# A minibinder for a Spo0A C-terminal domain protein

The target is the Sporulation initiation factor Spo0A C-terminal domain-containing protein from Dorea.

Target sequence: MNRNIMIQTLRRFKVTSGYKGYYYLLDAADIVSGFHTKEKPFATQNDIYIPIGEKHETSFYNVERGIRVVVDKCWKEDKELMMEILGYHAIKCPSNSEFLDAFTFFCENR

Starting minibinder: SDEDEERFHDLGKRLARLGRHALARGRVSPEAAREIASSFQQIIRLGEAEEQARRHLEAVRRAIREARSPEEAGRRVHRVIHDFLRELA

Computed backbone of the complex, before any changes:
């Protein structure tokens, strides 16, 4: 998947490499992209957090928390862009898994 | 009610996901078609946007029936769902 689109979208939320979850999110989106083409749901802990934790030599909990902080930042920074990514009028901040699914699709179809 | 509003919101979220997947996968599986229809039917039962929901459910069924390829079905179903969710805005 093209990382430039992901990076530019995160910059619109004022999210850059200063966030621990920045690189976790980029890696996570690459994994989710593979599940979209397989027509298979992903199991967020086993398919996303654990492999990324192994790559970055950290716990899956730290991966999850790092991504959570980024998603919360995106929601607080620009709710309009978040709703454009999600494709509906969200009334609360999405879960990590919902954001990963929608963000990956949004970036792949730009 | 607050419970009905939460259900309506959750159904919109589910439809948005199903529409994304129809386009990304380039087809509408029988399971996806059932989930889409079920989601619209639940919206109709809630009484929220009933007329719009009935119209768009029929449009989804027509798109699946009339598409000349699985990819066309996926594109058309995504567009119908997208238009419905935007009308609710």
């Amino acid at each position: 998947m093209n990382r430039n689109i992901m990076i530019q979208t995160l910059r619109r939320f004022k999210v850059t490499s200063g966030y621990k979850g920045y690189y976790y999110l980029l890696d996570a989106a690459d994994i989710v992209s593979g599940f979209h083409t397989k027509e298979k749901p992903f199991a967020t802990q086993n398919d996303i957090y654990i492999p990324i934790g192994e790559k970055h030599e950290t716990s899956f909990y730290n991966v999850e928390r790092g991504i959570r902080v980024v998603v919360d930042k995106c929601w607080k920074e620009d709710k309009e862009l978040m709703m454009e990514i999600l494709g509906y009028h969200a009334i609360k901040c999405p879960s990590n898994s919902e954001f990963l699914d929608a963000f990956t699709f949004f970036c792949e179809n730009r | 009610s607050d419970e009905d509003e939460e259900r309506f919101h959750d159904l919109g979220k589910r439809l948005a996901r199903l529409g994304r997947h129809a386009l990304a996968r380039g087809r509408v599986s029988p399971e996806a078609a059932r989930e889409i229809a079920s989601s619209f039917q639940q919206i109709i039962r809630l009484g929220e946007a009933e007329e719009q929901a009935r119209r768009h459910l029929e449009a989804v069924r027509r798109a699946i029936r009339e598409a000349r390829s699985p990819e066309e079905a996926g594109r058309r179903v995504h567009r119908v769902i997208h238009d419905f969710l935007r009308e609710l805005a």

All structures here are computer models, and the binding outcomes are predicted from them rather than measured.

## Binder helix 1 beside target Tyr88

Is p.Lys13Trp likely to gain or lose affinity for the target?

It is likely to lose a great deal. Binder Lys13 lies against target Tyr88 and Glu98 and forms a salt bridge with the latter. With tryptophan, no reliable bound arrangement emerges, perhaps because the broad, rigid ring cannot fit where a flexible chain does. The starting sequence remains the working design.

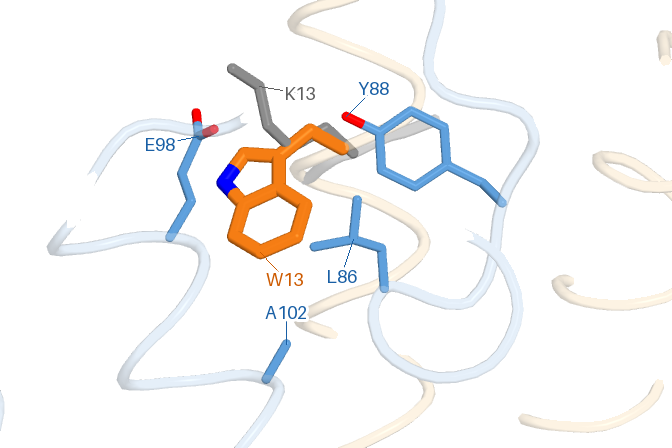
The p.Lys13Trp replacement, with the old side chain gray, the new one orange, and target Leu86, Tyr88, Glu98 and Ala102 blue. Here and below, any dashes link polar atoms that lie close in one sampled model; the text counts only contacts that most of the models share.

Is it true that p.Gly12Gln strengthens predicted binding?

Yes, predicted binding improves greatly, and this variant becomes the working design. Binder Gly12 only grazes target Tyr88, whereas glutamine rests against it, although binder His9 loses its own contact with that tyrosine. The gain plausibly comes from covering more of the aromatic ring, and glutamine also suits a helix better than glycine does.

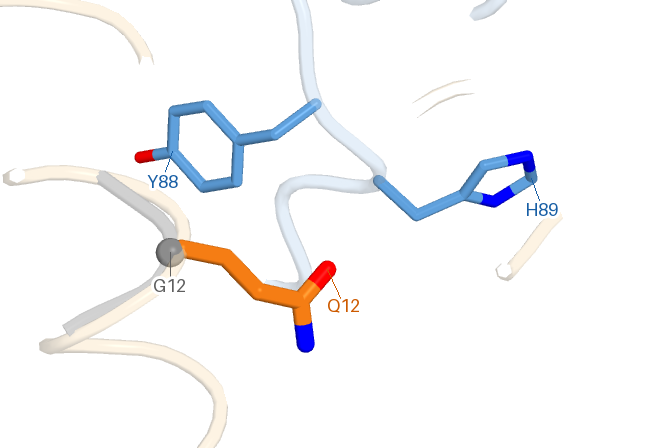
The p.Gly12Gln replacement beside target Tyr88 and His89.

Is p.Lys13Arg bad news for modelled binding?

No, it is neither good nor bad, and the binder keeps Lys13. Arginine still touches target Tyr88 and Glu98 but lacks the salt bridge, suggesting that this pairing is dispensable. Farther along the helix, binder Ala24 trades contact with target His36 for target Phe105.

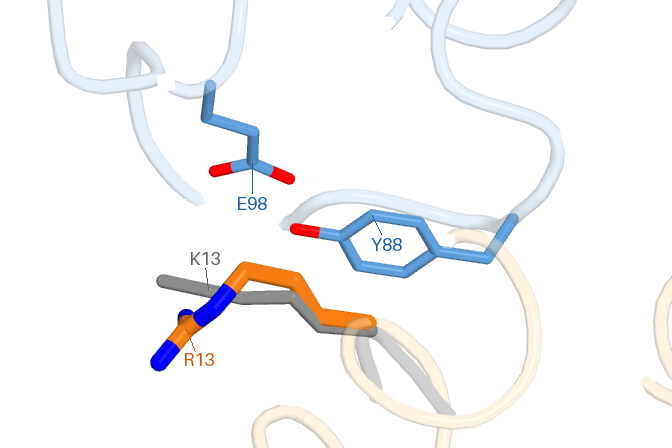
The p.Lys13Arg replacement with target Tyr88 and Glu98.

## The middle of the interface and the supporting helices

Should p.Glu58Arg be expected to raise or lower affinity?

Probably neither; predicted affinity holds, and the replacement is not kept. Binder position 58, in helix 3, has no consistent contact with the target as either residue, which may be why reversing its charge matters so little.

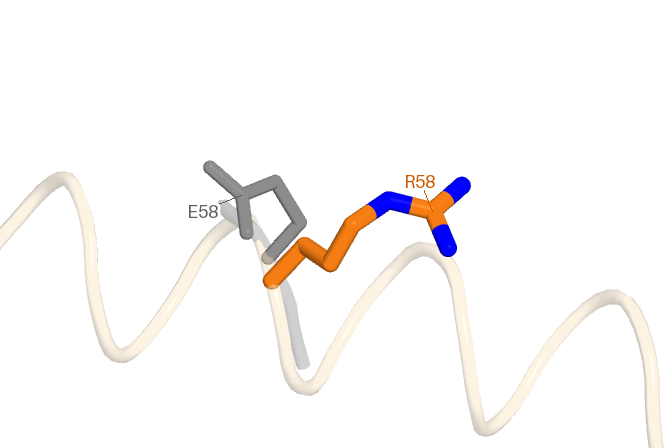
The p.Glu58Arg replacement, with no target residue near enough to draw.

True or false: does p.Arg20Thr strengthen computed binding?

False; computed binding gets much weaker, so Arg20 stays. From binder helix 1, this arginine hydrogen-bonds to the backbone of target Leu86, forms a salt bridge with target Asp101, and lies against target Ala102 and Phe105. Short, uncharged threonine presumably cannot span these partners, and the variant has no dependable placement on the target.

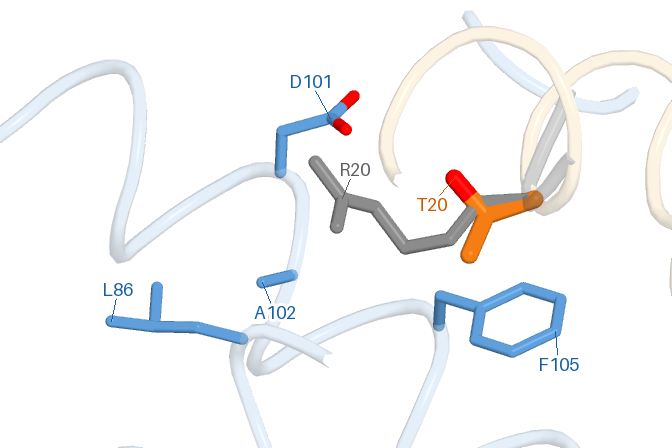
The p.Arg20Thr variant laid onto the earlier design's pose, with target Leu86, Asp101, Ala102 and Phe105.

Would p.Arg20Tyr be bad news for predicted binding?

Yes, the prediction is far worse, and the working design stands. Tyrosine could in principle stack against target Phe105, but it cannot reproduce arginine's salt bridge to target Asp101. No convincing complex forms in the model, so a large side chain alone seems insufficient.

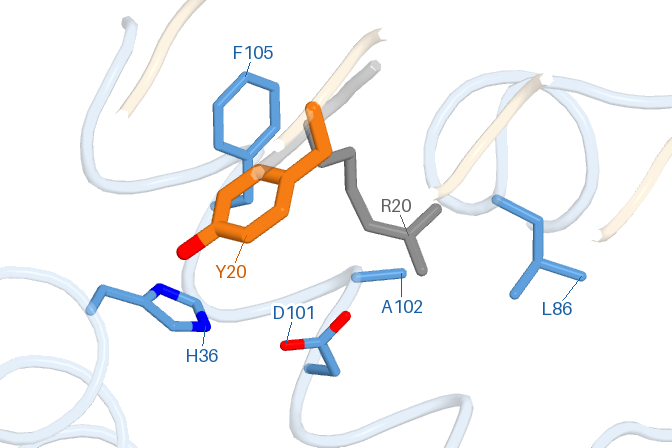
The p.Arg20Tyr replacement among target His36, Leu86, Asp101, Ala102 and Phe105.

Is affinity likely to rise or fall with p.Lys13Leu?

It probably stays about level, so this step is not carried forward. Leucine keeps lysine's packing against target Tyr88 and Glu98, without the salt bridge. Meanwhile, binder Arg20 pairs with target Glu98, binder Ala24 meets target Phe105, and binder Arg25 hydrogen-bonds to the backbone of target Lys38. These additions may offset the loss, or packing may simply matter more than positive charge here.

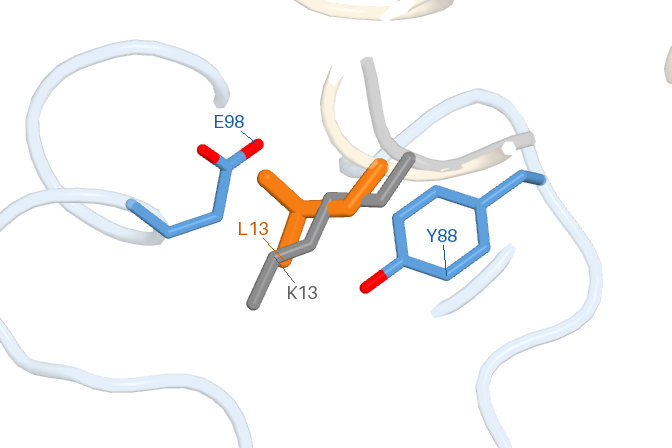
The p.Lys13Leu replacement next to target Tyr88 and Glu98.

Is it true that p.Arg20His tightens modelled binding?

No, modelled binding becomes much weaker, and the replacement is dropped. Histidine is shorter than arginine and mostly neutral, so it probably cannot link the target's Leu86 backbone and Asp101. The variant's position is too uncertain for new contacts to be described.

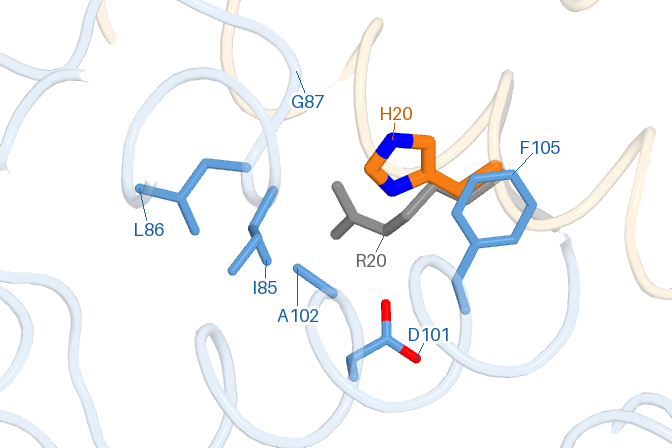
The p.Arg20His replacement with target Ile85, Leu86, Gly87, Asp101, Ala102 and Phe105.

Does p.Ile44Val spell trouble for predicted binding?

No, it is predicted neither to help nor to harm, and the binder retains Ile44. Neither residue makes steady contact with the target from this site in helix 2, and the binder appears to tolerate a side chain one carbon smaller.

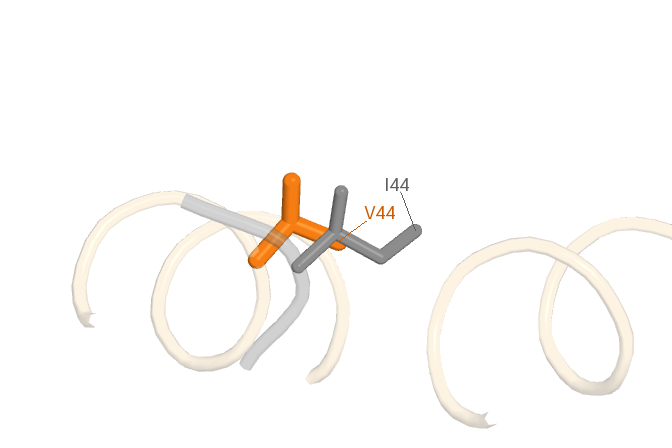
The p.Ile44Val replacement, with no target residue within drawing range.

Is p.Arg20Lys likely to gain or lose affinity?

It is likely to lose heavily, and the working design keeps arginine. Although lysine preserves the positive charge, the variant finds no trustworthy fit. This suggests that reaching both the Leu86 backbone and Asp101 of the target depends on arginine's flat guanidinium group, which spreads hydrogen-bond donors more widely than lysine's single amine.

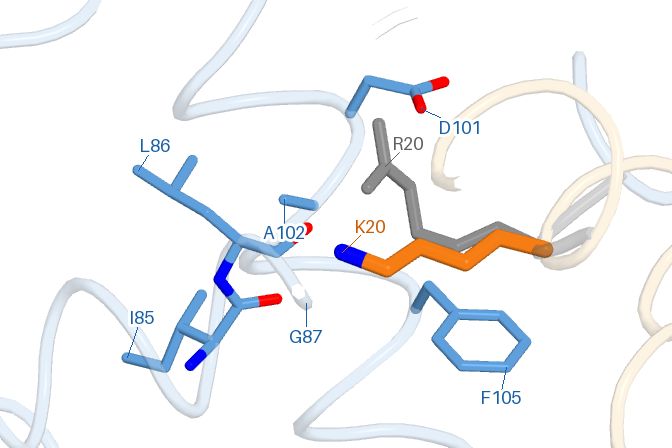
The p.Arg20Lys variant laid onto the earlier design's pose, with target Ile85, Leu86, Gly87, Asp101, Ala102 and Phe105.

True or false: does p.Lys13Asp improve computed binding?

False; computed binding weakens sharply, and the step is discarded. Aspartate still touches target Tyr88 and Glu98 and even hydrogen-bonds to the tyrosine, but it puts a negative charge near Glu98, where lysine makes a salt bridge. Binder Glu5 gains contact with target Ile91, and binder His9 with target Tyr88 and Ala90, while binder Arg27 stops packing against target Glu39. Since neutral leucine is tolerated, repulsion is a likelier cause than the missing salt bridge.

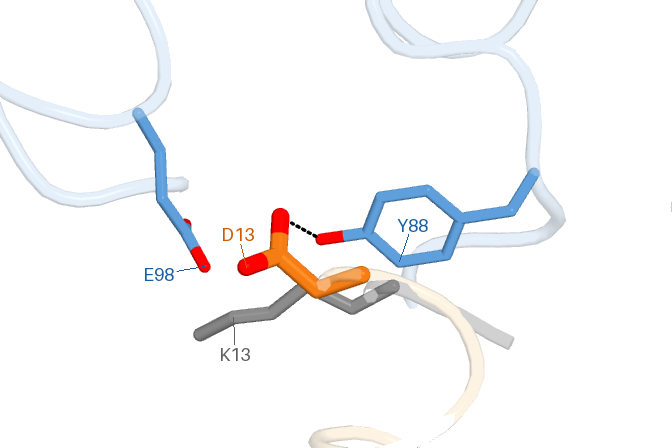
The p.Lys13Asp replacement beside target Tyr88 and Glu98.

Is p.Arg20Gln bad news for expected affinity?

Yes, expected affinity falls steeply, so the binder again keeps Arg20. Glutamine can donate hydrogen bonds, but it has less reach and no charge to offer target Asp101. That may explain why the model cannot place this variant with any certainty.

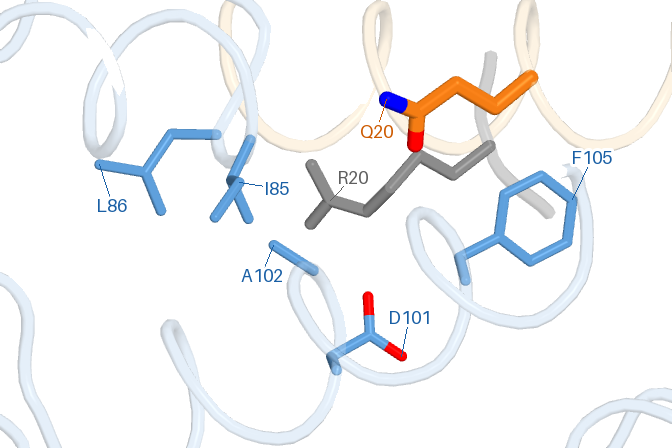
The p.Arg20Gln replacement among target Ile85, Leu86, Asp101, Ala102 and Phe105.

## The ends of binder helix 1, near target Phe105 and Ile91

Which way is affinity likely to move with p.Leu23Arg?

It is likely to rise, and the replacement joins the working design. Both leucine and arginine lean on target Phe105, and binder Ala24 now touches that residue too. Arginine can offer an aromatic ring a cation–π interaction while tolerating exposure to water, though the contacts alone do not establish this as the cause.

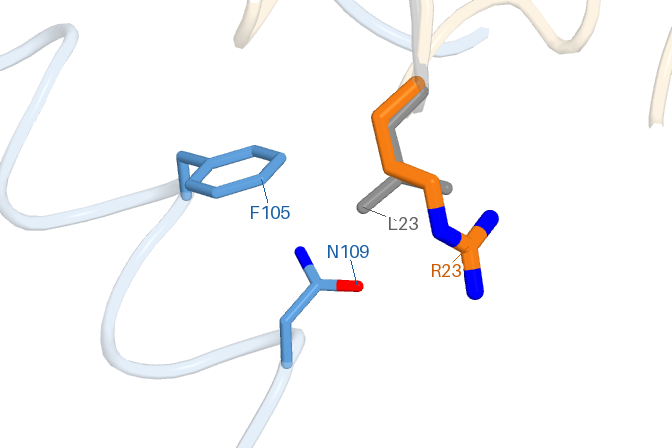
The p.Leu23Arg replacement with target Phe105 and Asn109.

Is it true that p.His9Asn strengthens predicted binding?

Yes, predicted binding improves, and the working design takes on Asn9. Just before this step, binder His9 touches only target Ile91. Asparagine nestles against Tyr88, Ala90 and Ile91 in the target's loop and hydrogen-bonds to that loop's backbone at His89 and Ile91. Its compact amide, both donor and acceptor, seems well matched to exposed backbone.

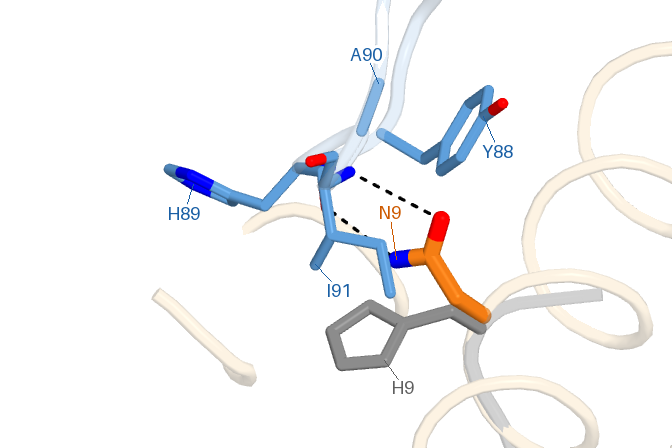
The p.His9Asn replacement alongside target Tyr88, His89, Ala90 and Ile91.

Might p.Arg23Phe be bad news for modelled binding?

No, modelled binding is essentially unchanged, and binder Arg23 stays. Phenylalanine keeps the contact with target Phe105 and also reaches target Asn109, while binder Arg25 meets target Thr37. Aromatic packing may substitute for what arginine provides, but the extra contacts bring no clear benefit.

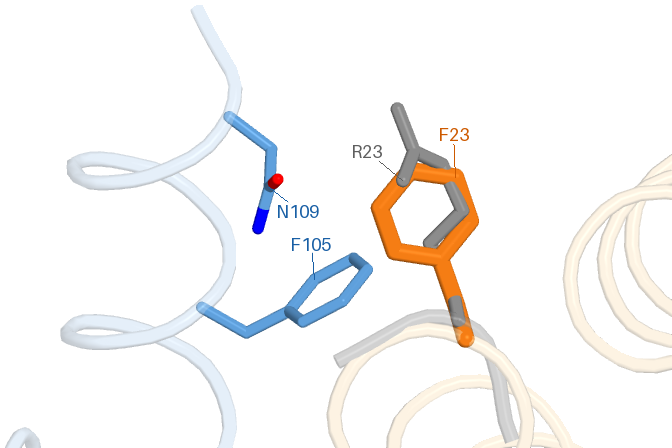
The p.Arg23Phe replacement next to target Phe105 and Asn109.

Is p.Glu5Ile expected to gain or lose affinity?

Likely neither; affinity probably holds, and the binder retains Glu5. Both side chains merely brush target Ile91, so this position seems too peripheral for a hydrophobic residue to pay off.

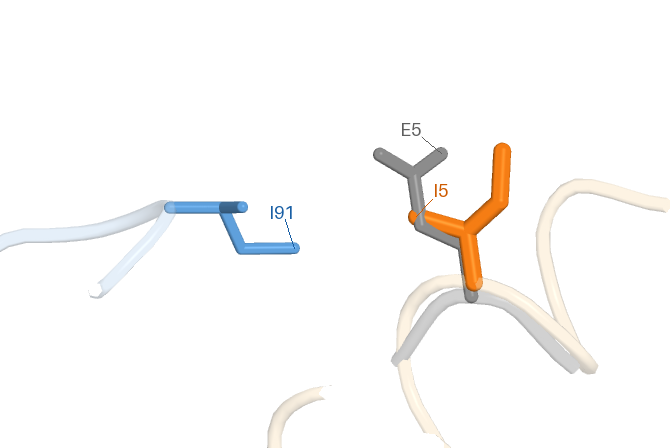
The p.Glu5Ile replacement near target Ile91.

## The interface as a whole

The best design carries p.His9Asn/p.Gly12Gln/p.Leu23Arg. It is predicted to bind far better than the starting minibinder, and its interface is modelled with confidence.

Final sequence: SDEDEERFNDLQKRLARLGRHARARGRVSPEAAREIASSFQQIIRLGEAEEQARRHLEAVRRAIREARSPEEAGRRVHRVIHDFLRELA

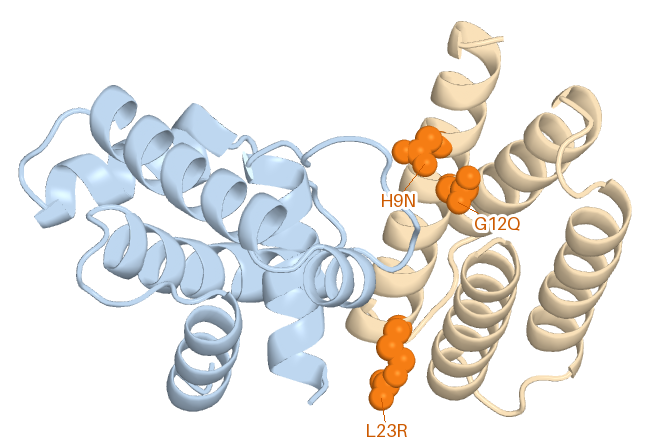
The whole final complex, with the target pale blue, the binder pale orange, and side chains that differ from the start as orange spheres.

What does this target want from a binder?

The predictions favor an interface carried by binder helix 1, with arginine at position 20. In the final model, that arginine bonds to the target's Leu86 backbone, pairs with its Glu98 and Asp101, and rests on its Ala102 and Phe105. They also favor binder Asn9 for the backbone of the target loop, binder Gln12 against target Tyr88, and arginine or phenylalanine at binder position 23 against target Phe105. Binder position 13 accepts lysine, arginine or leucine, each able to lie against target Tyr88 and Glu98.

The predictions argue against exchanging binder Arg20, even for lysine, and against bulky tryptophan or negatively charged aspartate at binder position 13. The replacements tried at binder positions 5, 44 and 58, which have little or no contact with the target, offer no computed advantage.